The target was the bacterial crossover junction endodeoxyribonuclease RuvC.

Target sequence: MIILGIDPGTARMGYGVIKEGKGSKLTLIESDVLVTHPDLTPENRLKFLFNNLNSIIKKHKPDVMVIERLFFNTNAKTAIAVGQARGICMLAAANRKVKVCDYTALEAKLVLTGYGRSDKKAMQEAVKNVFHLNSQVKSDDANDAVAMALCYVKKNGIGKLKAGESLKRKKSKRKDKPSETPSKKK

Starting minibinder sequence: EIIDEELRKVMEEEIRKILREGGFTEKEIDEIMEKIKKYVLGDLAHLLSLSAPEIAYAVKHNLPQ

Co-folded model of the target and the binder:
């Protein structure tokens, strides 16, 4: 299964391509940031992003595109640049019949570090550790995009691996944790 | 691989497809697309992030983006 993660923006758009293979093995195939020159017209920025996304999708043939959902965009007041970048991502996915899913930054932080307020450094370390990289993903935008793709794998993937592995261990120790009865239910 | 005029055309075709899949009639779609003709590419891009009823609502109420 190949997952394309996106951190949307018109000035900078992070992307990450990961693979979940046999035995739930996770591989970081490619990650980078698309940077639009500030002298480009708004239309040419959108064109640049669309063309590059189309090439990335053609090259890697992802099964799903996972786009960061901005928390602020749930209100009537939408960040213009992010909304436009998301629309371009949606267009590129539709153009090549790629399924789209989204998660918030909070969700990705919880999945990767167990803590929703993790800073950028903690997120970079988590991605580095999951993929056993020699160095961190260079850009915060690219790292956040990879985190989106990892969030999908944790929630929908073949395996149950996440950054740093579950503290519960994957041994047959199913007795203690998951059956905790909600004591606050009446 | 896409030129400027072609990008707008692809956006508009996808908006039509979203609306059609959302159950809008061709007459309703044509009315929406007529109002969209004056939108800049950024506004079209934003509409592409919306569902069919959200697009129709935004265009009907002249909500800018």
């Amino acid at each position: 299964m190949i997952i394309l993660g996106i951190d949307p923006g018109t000035a900078r758009m992070g992307y990450g391509v990961i693979k979940e293979g046999k035995g739930s093995k996770l591989t970081l195939i490619e990650s980078d940031v698309l940077v639009t020159h500030p002298d480009l017209t708004p239309e040419n920025r959108l064109k640049f992003l669309f063309n590059n996304l189309n090439s990335i999708i053609k090259k890697h043939k992802p099964d799903v595109m996972v786009i960061e959902r901005l928390f602020f965009n749930t209100n009537a007041k939408t960040a213009i640049a992010v909304g436009q970048a998301r629309g371009i991502c949606m267009l590129a996915a539709a153009n090549r019949k790629v399924k789209v899913c989204d998660y918030t930054a909070l969700e990705a932080k919880l999945v990767l570090t167990g803590y929703g307020r993790s800073d950028k450094k903690a997120m970079q370390e988590a991605v580095k550790n999951v993929f056993h990289l020699n160095s961190q993903v260079k850009s915060d935008d690219a790292n956040d995009a990879v985190a989106m793709a990892l969030c999908y794998v944790k929630k929908n993937g073949i395996g149950k691996l996440k950054a740093g592995e579950s503290l519960k261990r994957k041994k047959s120790k199913r007795k203690d944790k998951p059956s905790e009865t909600p004591s606050k239910k009446k | 691989e896409i030129i400027d005029e072609e990008l707008r055309k692809v956006m508009e075709e996808e908006i039509r497809k979203i609306l059609r899949e959302g159950g809008f009639t061709e007459k309703e779609i044509d009315e929406i697309m007529e109002k969209i003709k004056k939108y800049v590419l950024g506004d079209l891009a934003h509409l592409l992030s919306l569902s069919a009823p959200e697009i129709a609502y935004a265009v009907k109420h002249n909500l800018p983006q």

Every structure and every effect on binding described here was computed, and none was measured in an experiment.

The first variant, A45H, replaced a methyl group in the binder's third helix with an imidazole ring. The starting design, which served as the current lead, had no reliable placement on the target, so the partners of A45 were unknown. In the A45H variant, the binder's predicted hold on the target was weaker. Its placement was also uncertain, leaving no contacts to explain the loss, and the change was dropped.

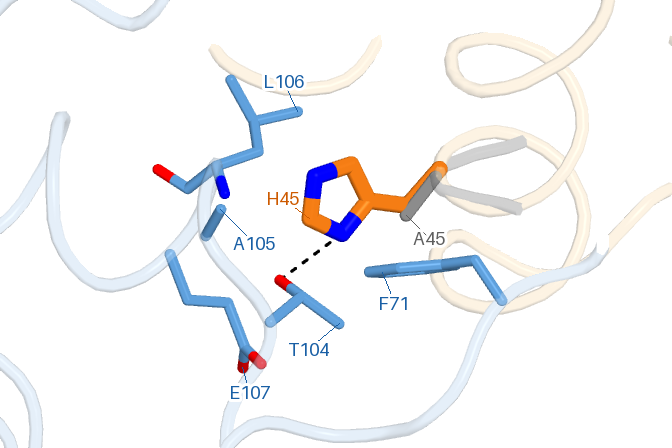
A45H, with the old binder laid onto the new pose, showing the old side chain in gray, the new one in orange and target residues F71, T104, A105, L106 and E107 in blue. Here and below, any dashes link polar atoms that lie close in one sampled model; only those that persist from model to model count as bonds in the text.

L41R exchanged a third-helix leucine, whose contacts were likewise unknown, for a long, positively charged arginine. Following L41R, the binder was expected to bind less tightly. No dependable arrangement emerged, so a cost from losing hydrophobic surface was only a guess. L41 stayed.

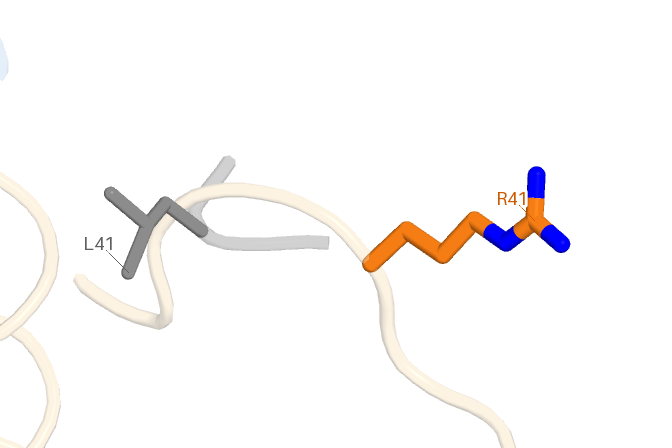
L41R, with the old binder laid onto the new pose and no target residue near enough to draw.

Two turns along the same helix, L48S put a small, polar serine in place of another leucine without established partners. After L48S, the binder showed a loss in computed affinity relative to the current lead. The complex remained ill defined, although serine plausibly offered too little nonpolar surface to bury. The leucine was retained.

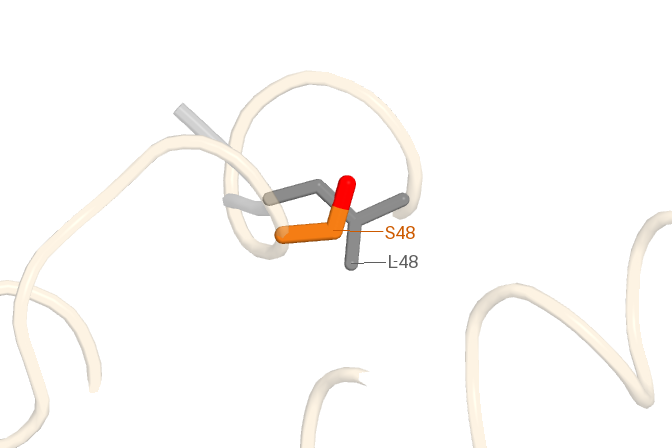
L48S, with the old binder superposed on the new pose and no target residue within drawing range.

E14L removed a negative charge from the binder's first helix, where the glutamate had no assignable contacts. Introduced into the current lead, it produced a predicted loss in binding and was discarded. The leucine could not be located reliably against the target, so the cause remained open.

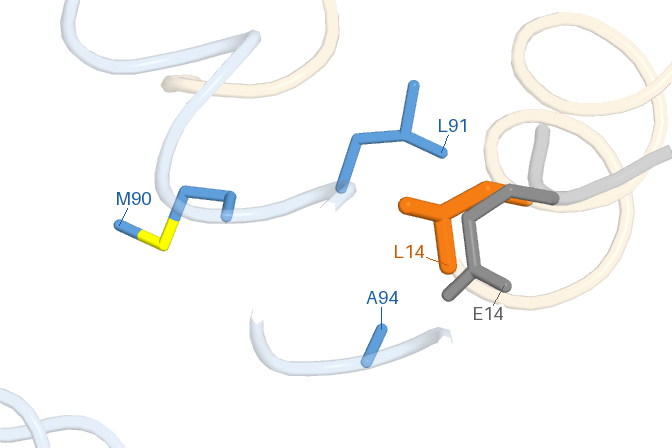
E14L, shown with target residues M90, L91 and A94.

E14F replaced the same glutamate with an aromatic ring. In this variant, the binder's modelled hold on the target was essentially unchanged. The complex was now well defined, with F14 resting against target residues M90, L91 and A94. A ring may suit that nonpolar patch, but leucine had done worse and phenylalanine only matched glutamate, so hydrophobicity alone appeared to bring no advantage. E14 stayed.

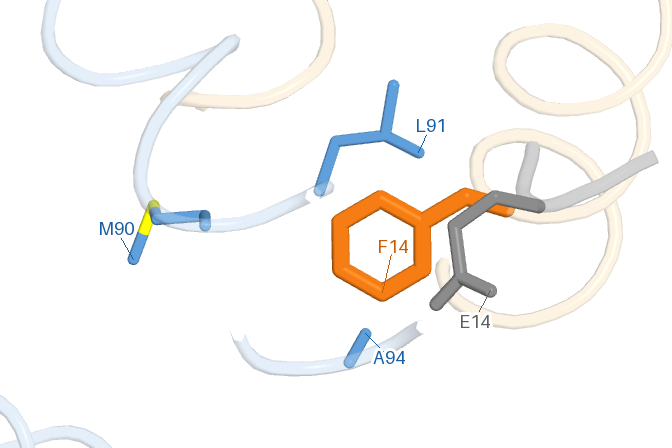
E14F, shown with target residues M90, L91 and A94.

E1V placed a branched, nonpolar valine in the loop at the binder's N-terminus, where the glutamate had no known partner. Following E1V, the binder was predicted to bind about as tightly as the current lead. Its position on the target stayed unresolved. Chain ends are often mobile, which might explain the indifference, and the change was not kept.

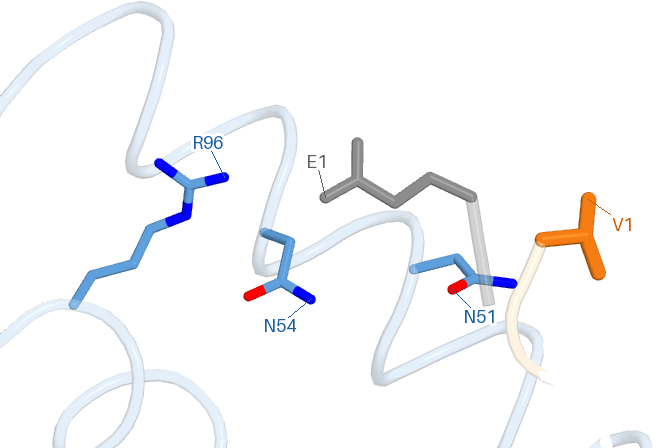
E1V, shown with target residues N51, N54 and R96.

S49T added a methyl group to a third-helix serine whose contacts were undetermined. After S49T, the binder showed lower predicted affinity than the current lead, and serine was retained. There was no trustworthy complex to interpret. Threonine branches at its beta carbon, which could have strained the helix or crowded a neighbor.

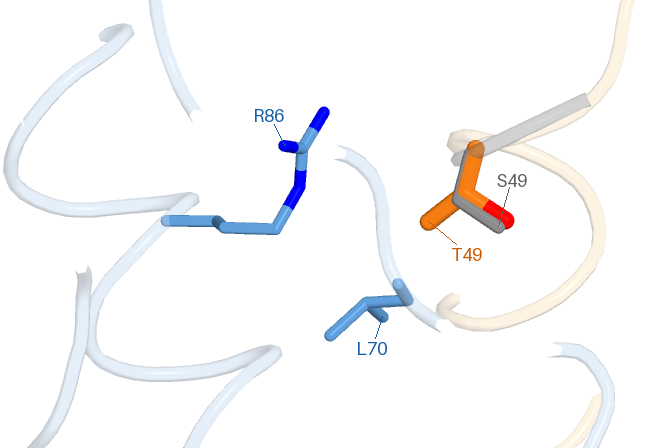
S49T, with the old binder laid onto the new pose, beside target residues L70 and R86.

L41K introduced a flexible, positively charged lysine at binder position 41, where the leucine's partners were still unknown. The change produced a computed loss in binding and was set aside. The binding geometry remained uncertain, but with both arginine and lysine ranking below leucine, the position seemed to prefer a nonpolar side chain to a long cationic one.

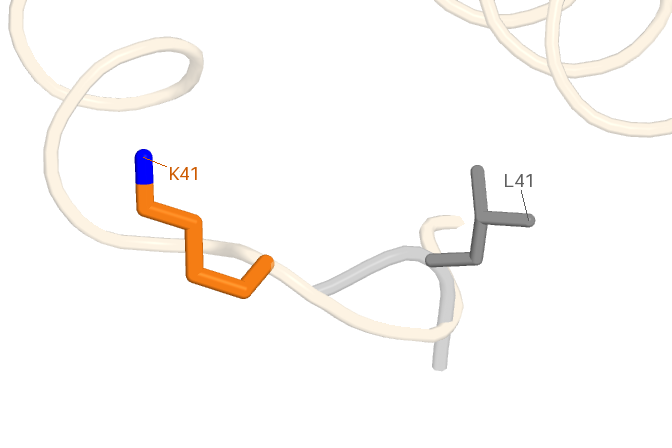
L41K, with the old binder overlaid on the new pose and no target residue close enough to show.

V10M replaced a short, branched first-helix valine, also without assignable contacts, with a longer and more flexible methionine. In the V10M variant, the binder's predicted hold on the target was stronger. The binder took up a well-defined position, with M10 against target residues F50, L91 and N95. Methionine probably reached a largely hydrophobic surface that valine could not, and its greater preference for helices may have helped. This variant became the current lead.

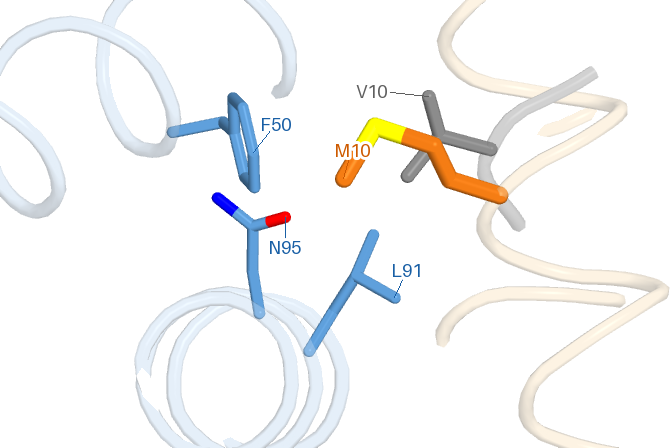
V10M, shown with target residues F50, L91 and N95.

G42K added a long, charged side chain to a third-helix glycine whose backbone formed a hydrogen bond with target Q84. Following G42K, the binder was expected to bind about as tightly as the current lead. K42 lay against Q84 without the backbone bond, and binder Q65 gained a contact with target I80. The new packing may have roughly offset the lost bond. Glycine was kept.

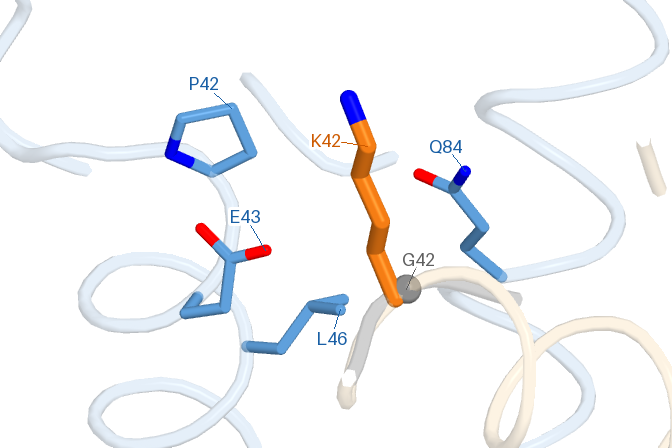
G42K, shown with target residues P42, E43, L46 and Q84.

A45V enlarged the third-helix alanine that, in the current lead, nestled against target Q84 and I88. After A45V, the binder showed a large loss in predicted affinity and could no longer be placed with confidence. The helix probably approached the target too closely here to accommodate anything much larger than a methyl group, a reading consistent with the earlier loss from histidine. A45 stayed.

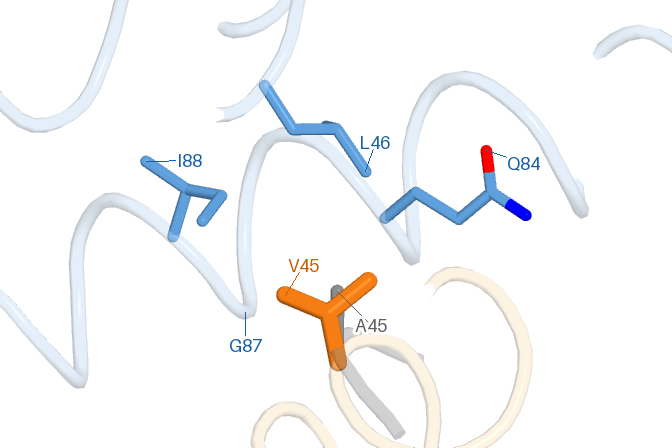
A45V, shown with target residues L46, Q84, G87 and I88.

L48P put proline into the third helix, replacing a leucine that covered target G87 and L91. Introduced into the current lead, it produced a severe loss in modelled binding and was rejected. The complex lost its defined arrangement. Proline lacks the amide hydrogen needed for helical hydrogen bonding, so it may have distorted the helix while also, like serine before it, giving up leucine's nonpolar reach.

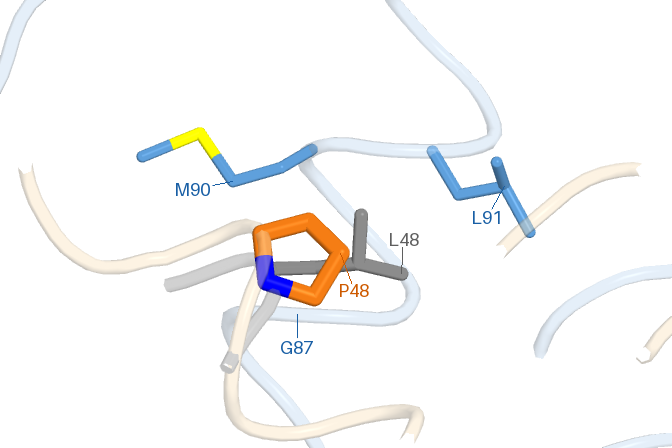
L48P, with the variant laid onto the earlier design's pose, beside target residues G87, M90 and L91.

M11W substituted a broad indole ring for a first-helix methionine that touched target L91. In the M11W variant, the binder's computed hold on the target was far weaker. No reliable contacts could be assigned to the tryptophan. Its rigid bulk probably did not fit a space to which methionine could adapt, and M11 was retained.

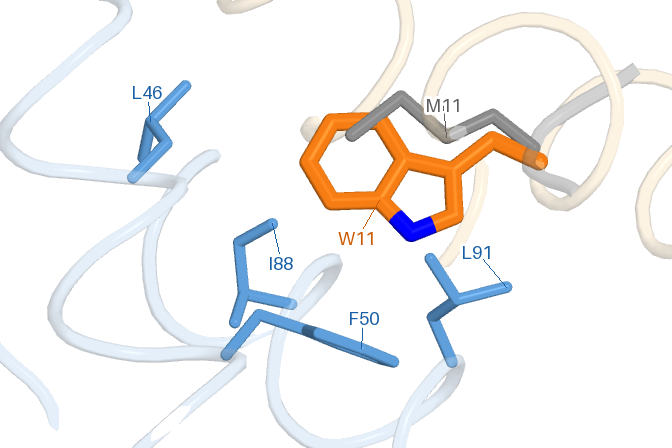
M11W, with the variant superposed on the earlier design's pose, beside target residues L46, F50, I88 and L91.

L48M exchanged the binder leucine lying over target G87 and L91 for an unbranched side chain of similar size. Following L48M, the binder was predicted to bind less tightly. M48 still met both residues, but binder M11 lost its contact with target L91, and binder E14 lost its contact with target A94. Leucine's shape may therefore have helped the first and third helices settle on the target together. It stayed, having outranked serine, proline and methionine.

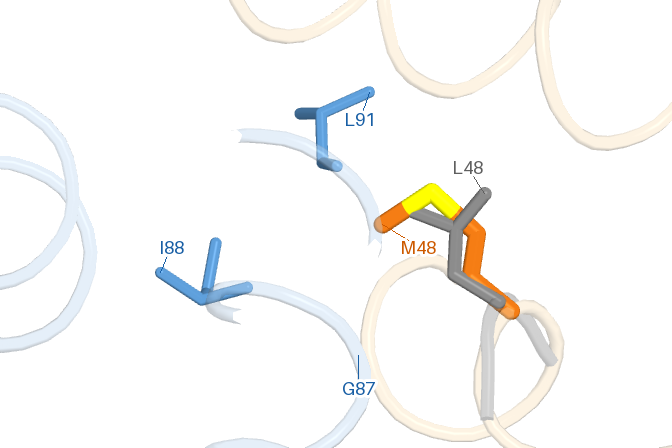
L48M, shown with target residues G87, I88 and L91.

L7Y placed a phenol ring in the first helix, where leucine had leaned on target K47 and F50. After L7Y, the binder showed a steep fall in expected affinity relative to the current lead, and its placement became uncertain. Tyrosine may have been too long for the site, or may have pushed its hydroxyl into nonpolar surroundings. The change was dropped.

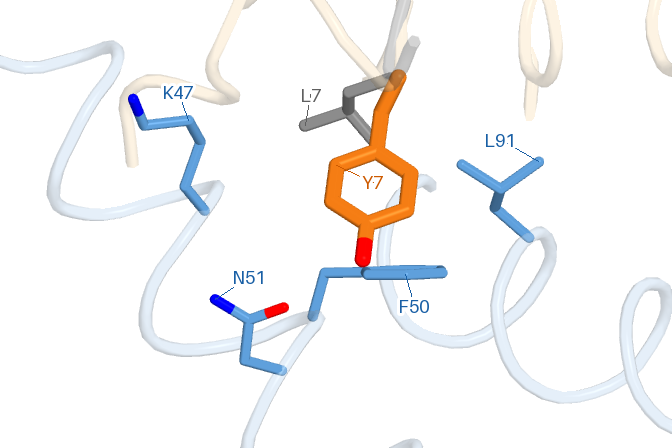
L7Y, with the variant laid onto the earlier design's pose, beside target residues K47, F50, N51 and L91.

I2V trimmed one carbon from an isoleucine in the binder's N-terminal loop, which touched target F50 and made a backbone hydrogen bond to target N51. The change produced no appreciable shift in predicted binding. Valine preserved both interactions, suggesting that the extra carbon contributed little. The current lead kept I2.

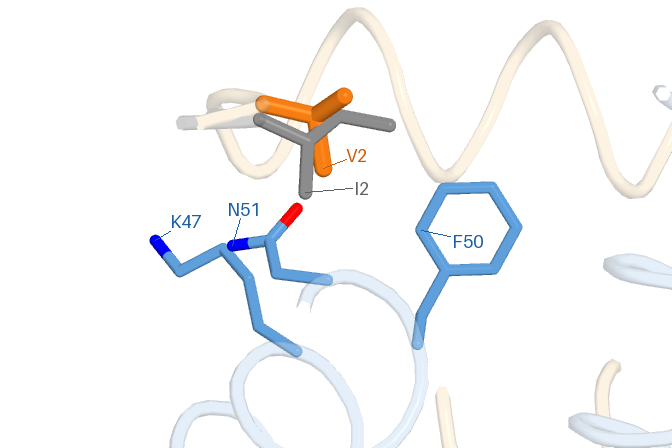
I2V, with the old binder laid onto the new pose, beside target residues K47, F50 and N51.

D43E lengthened an acidic third-helix side chain that only grazed target Q84. In the D43E variant, the binder's modelled hold on the target was stronger. E43 itself still had only marginal contact with Q84, but binder H46, a turn away, now pressed against target I80 and Q84. The benefit was probably indirect: glutamate favors helices more than aspartate does and may have helped seat this segment. V10M+D43E became the current lead.

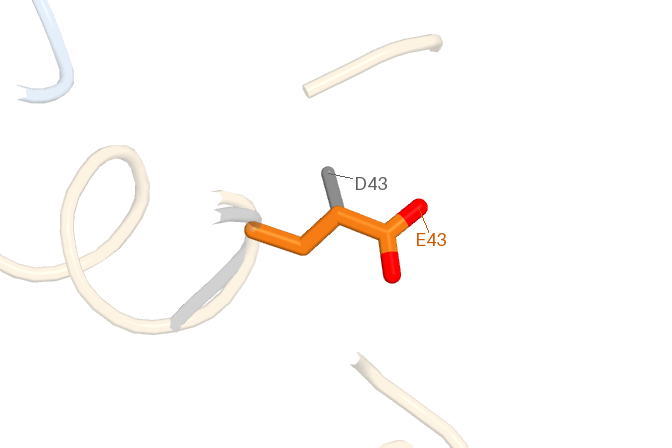
D43E, with no target residue near enough to draw.

I3T replaced an isoleucine in the N-terminal loop, which just brushed target K47, with a smaller, polar threonine. Following I3T, the binder was predicted to bind more tightly, and the change was carried forward. T3 made the same glancing contact, so the interface did not explain the gain. One possibility was that threonine capped the start of the first helix, as it often does in such a position.

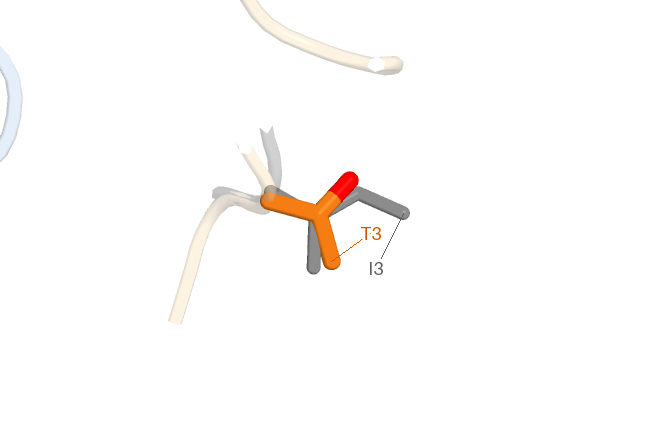
I3T, with no target residue within drawing range.

The best design overall was V10M+D43E+I3T. Its predicted binding was far better than that of the starting design, and its interface was modelled with confidence.

Final sequence: EITDEELRKMMEEEIRKILREGGFTEKEIDEIMEKIKKYVLGELAHLLSLSAPEIAYAVKHNLPQ

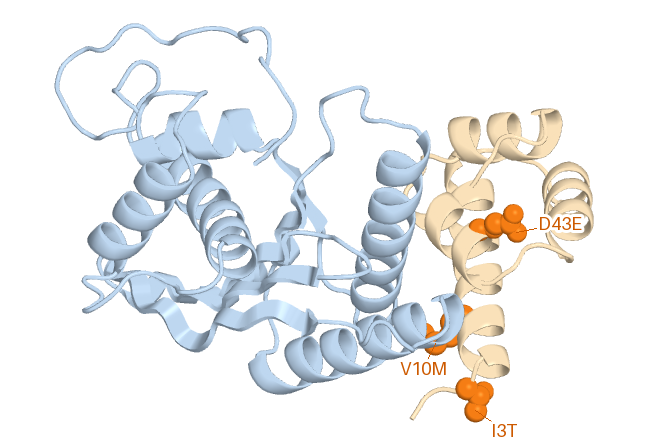
The whole final complex, with the target in pale blue, the binder in pale orange and the side chains changed by V10M+D43E+I3T as orange spheres.

Taken together, the predictions favored a binder that laid two helices across a helical, largely nonpolar face of the target. From the binder's first helix, L7 met target K47 and F50, M10 reached F50, L91 and N95, M11 touched L91, and E14 lay against L91 and A94. This side called for aliphatic or flexible hydrophobic side chains: leucine at position 7 and methionine at 10 and 11. Nearby, binder I2 covered target F50, a job valine did about as well, and binder D4 formed a salt bridge with target K47, although no variant tested its worth.

From the third helix, the predictions favored a small alanine at position 45 against target Q84 and I88, leucine at 48 over target G87 and L91, and leucine at 41 beside target E43. The backbone of binder G42 bonded to target Q84, binder H46 met target I80, G83 and Q84, and the small binder S49 fitted against target G83 and R86. At the margins, binder positions 3 and 43 did better with threonine and glutamate, respectively, despite hardly contacting the target.

The changes most strongly disfavored in the predictions were large aromatic rings at binder positions 7 and 11, valine at 45 and proline at 48. Histidine at 45, serine or methionine at 48, threonine at 49, leucine at 14 and a positive charge at 41 also lowered computed binding, though most of these were tested before the binder had a settled placement. In the models, this target favored nonpolar side chains closely matched in size and shape to the surface around its F50 and L91, with small residues where the binder's third helix came closest.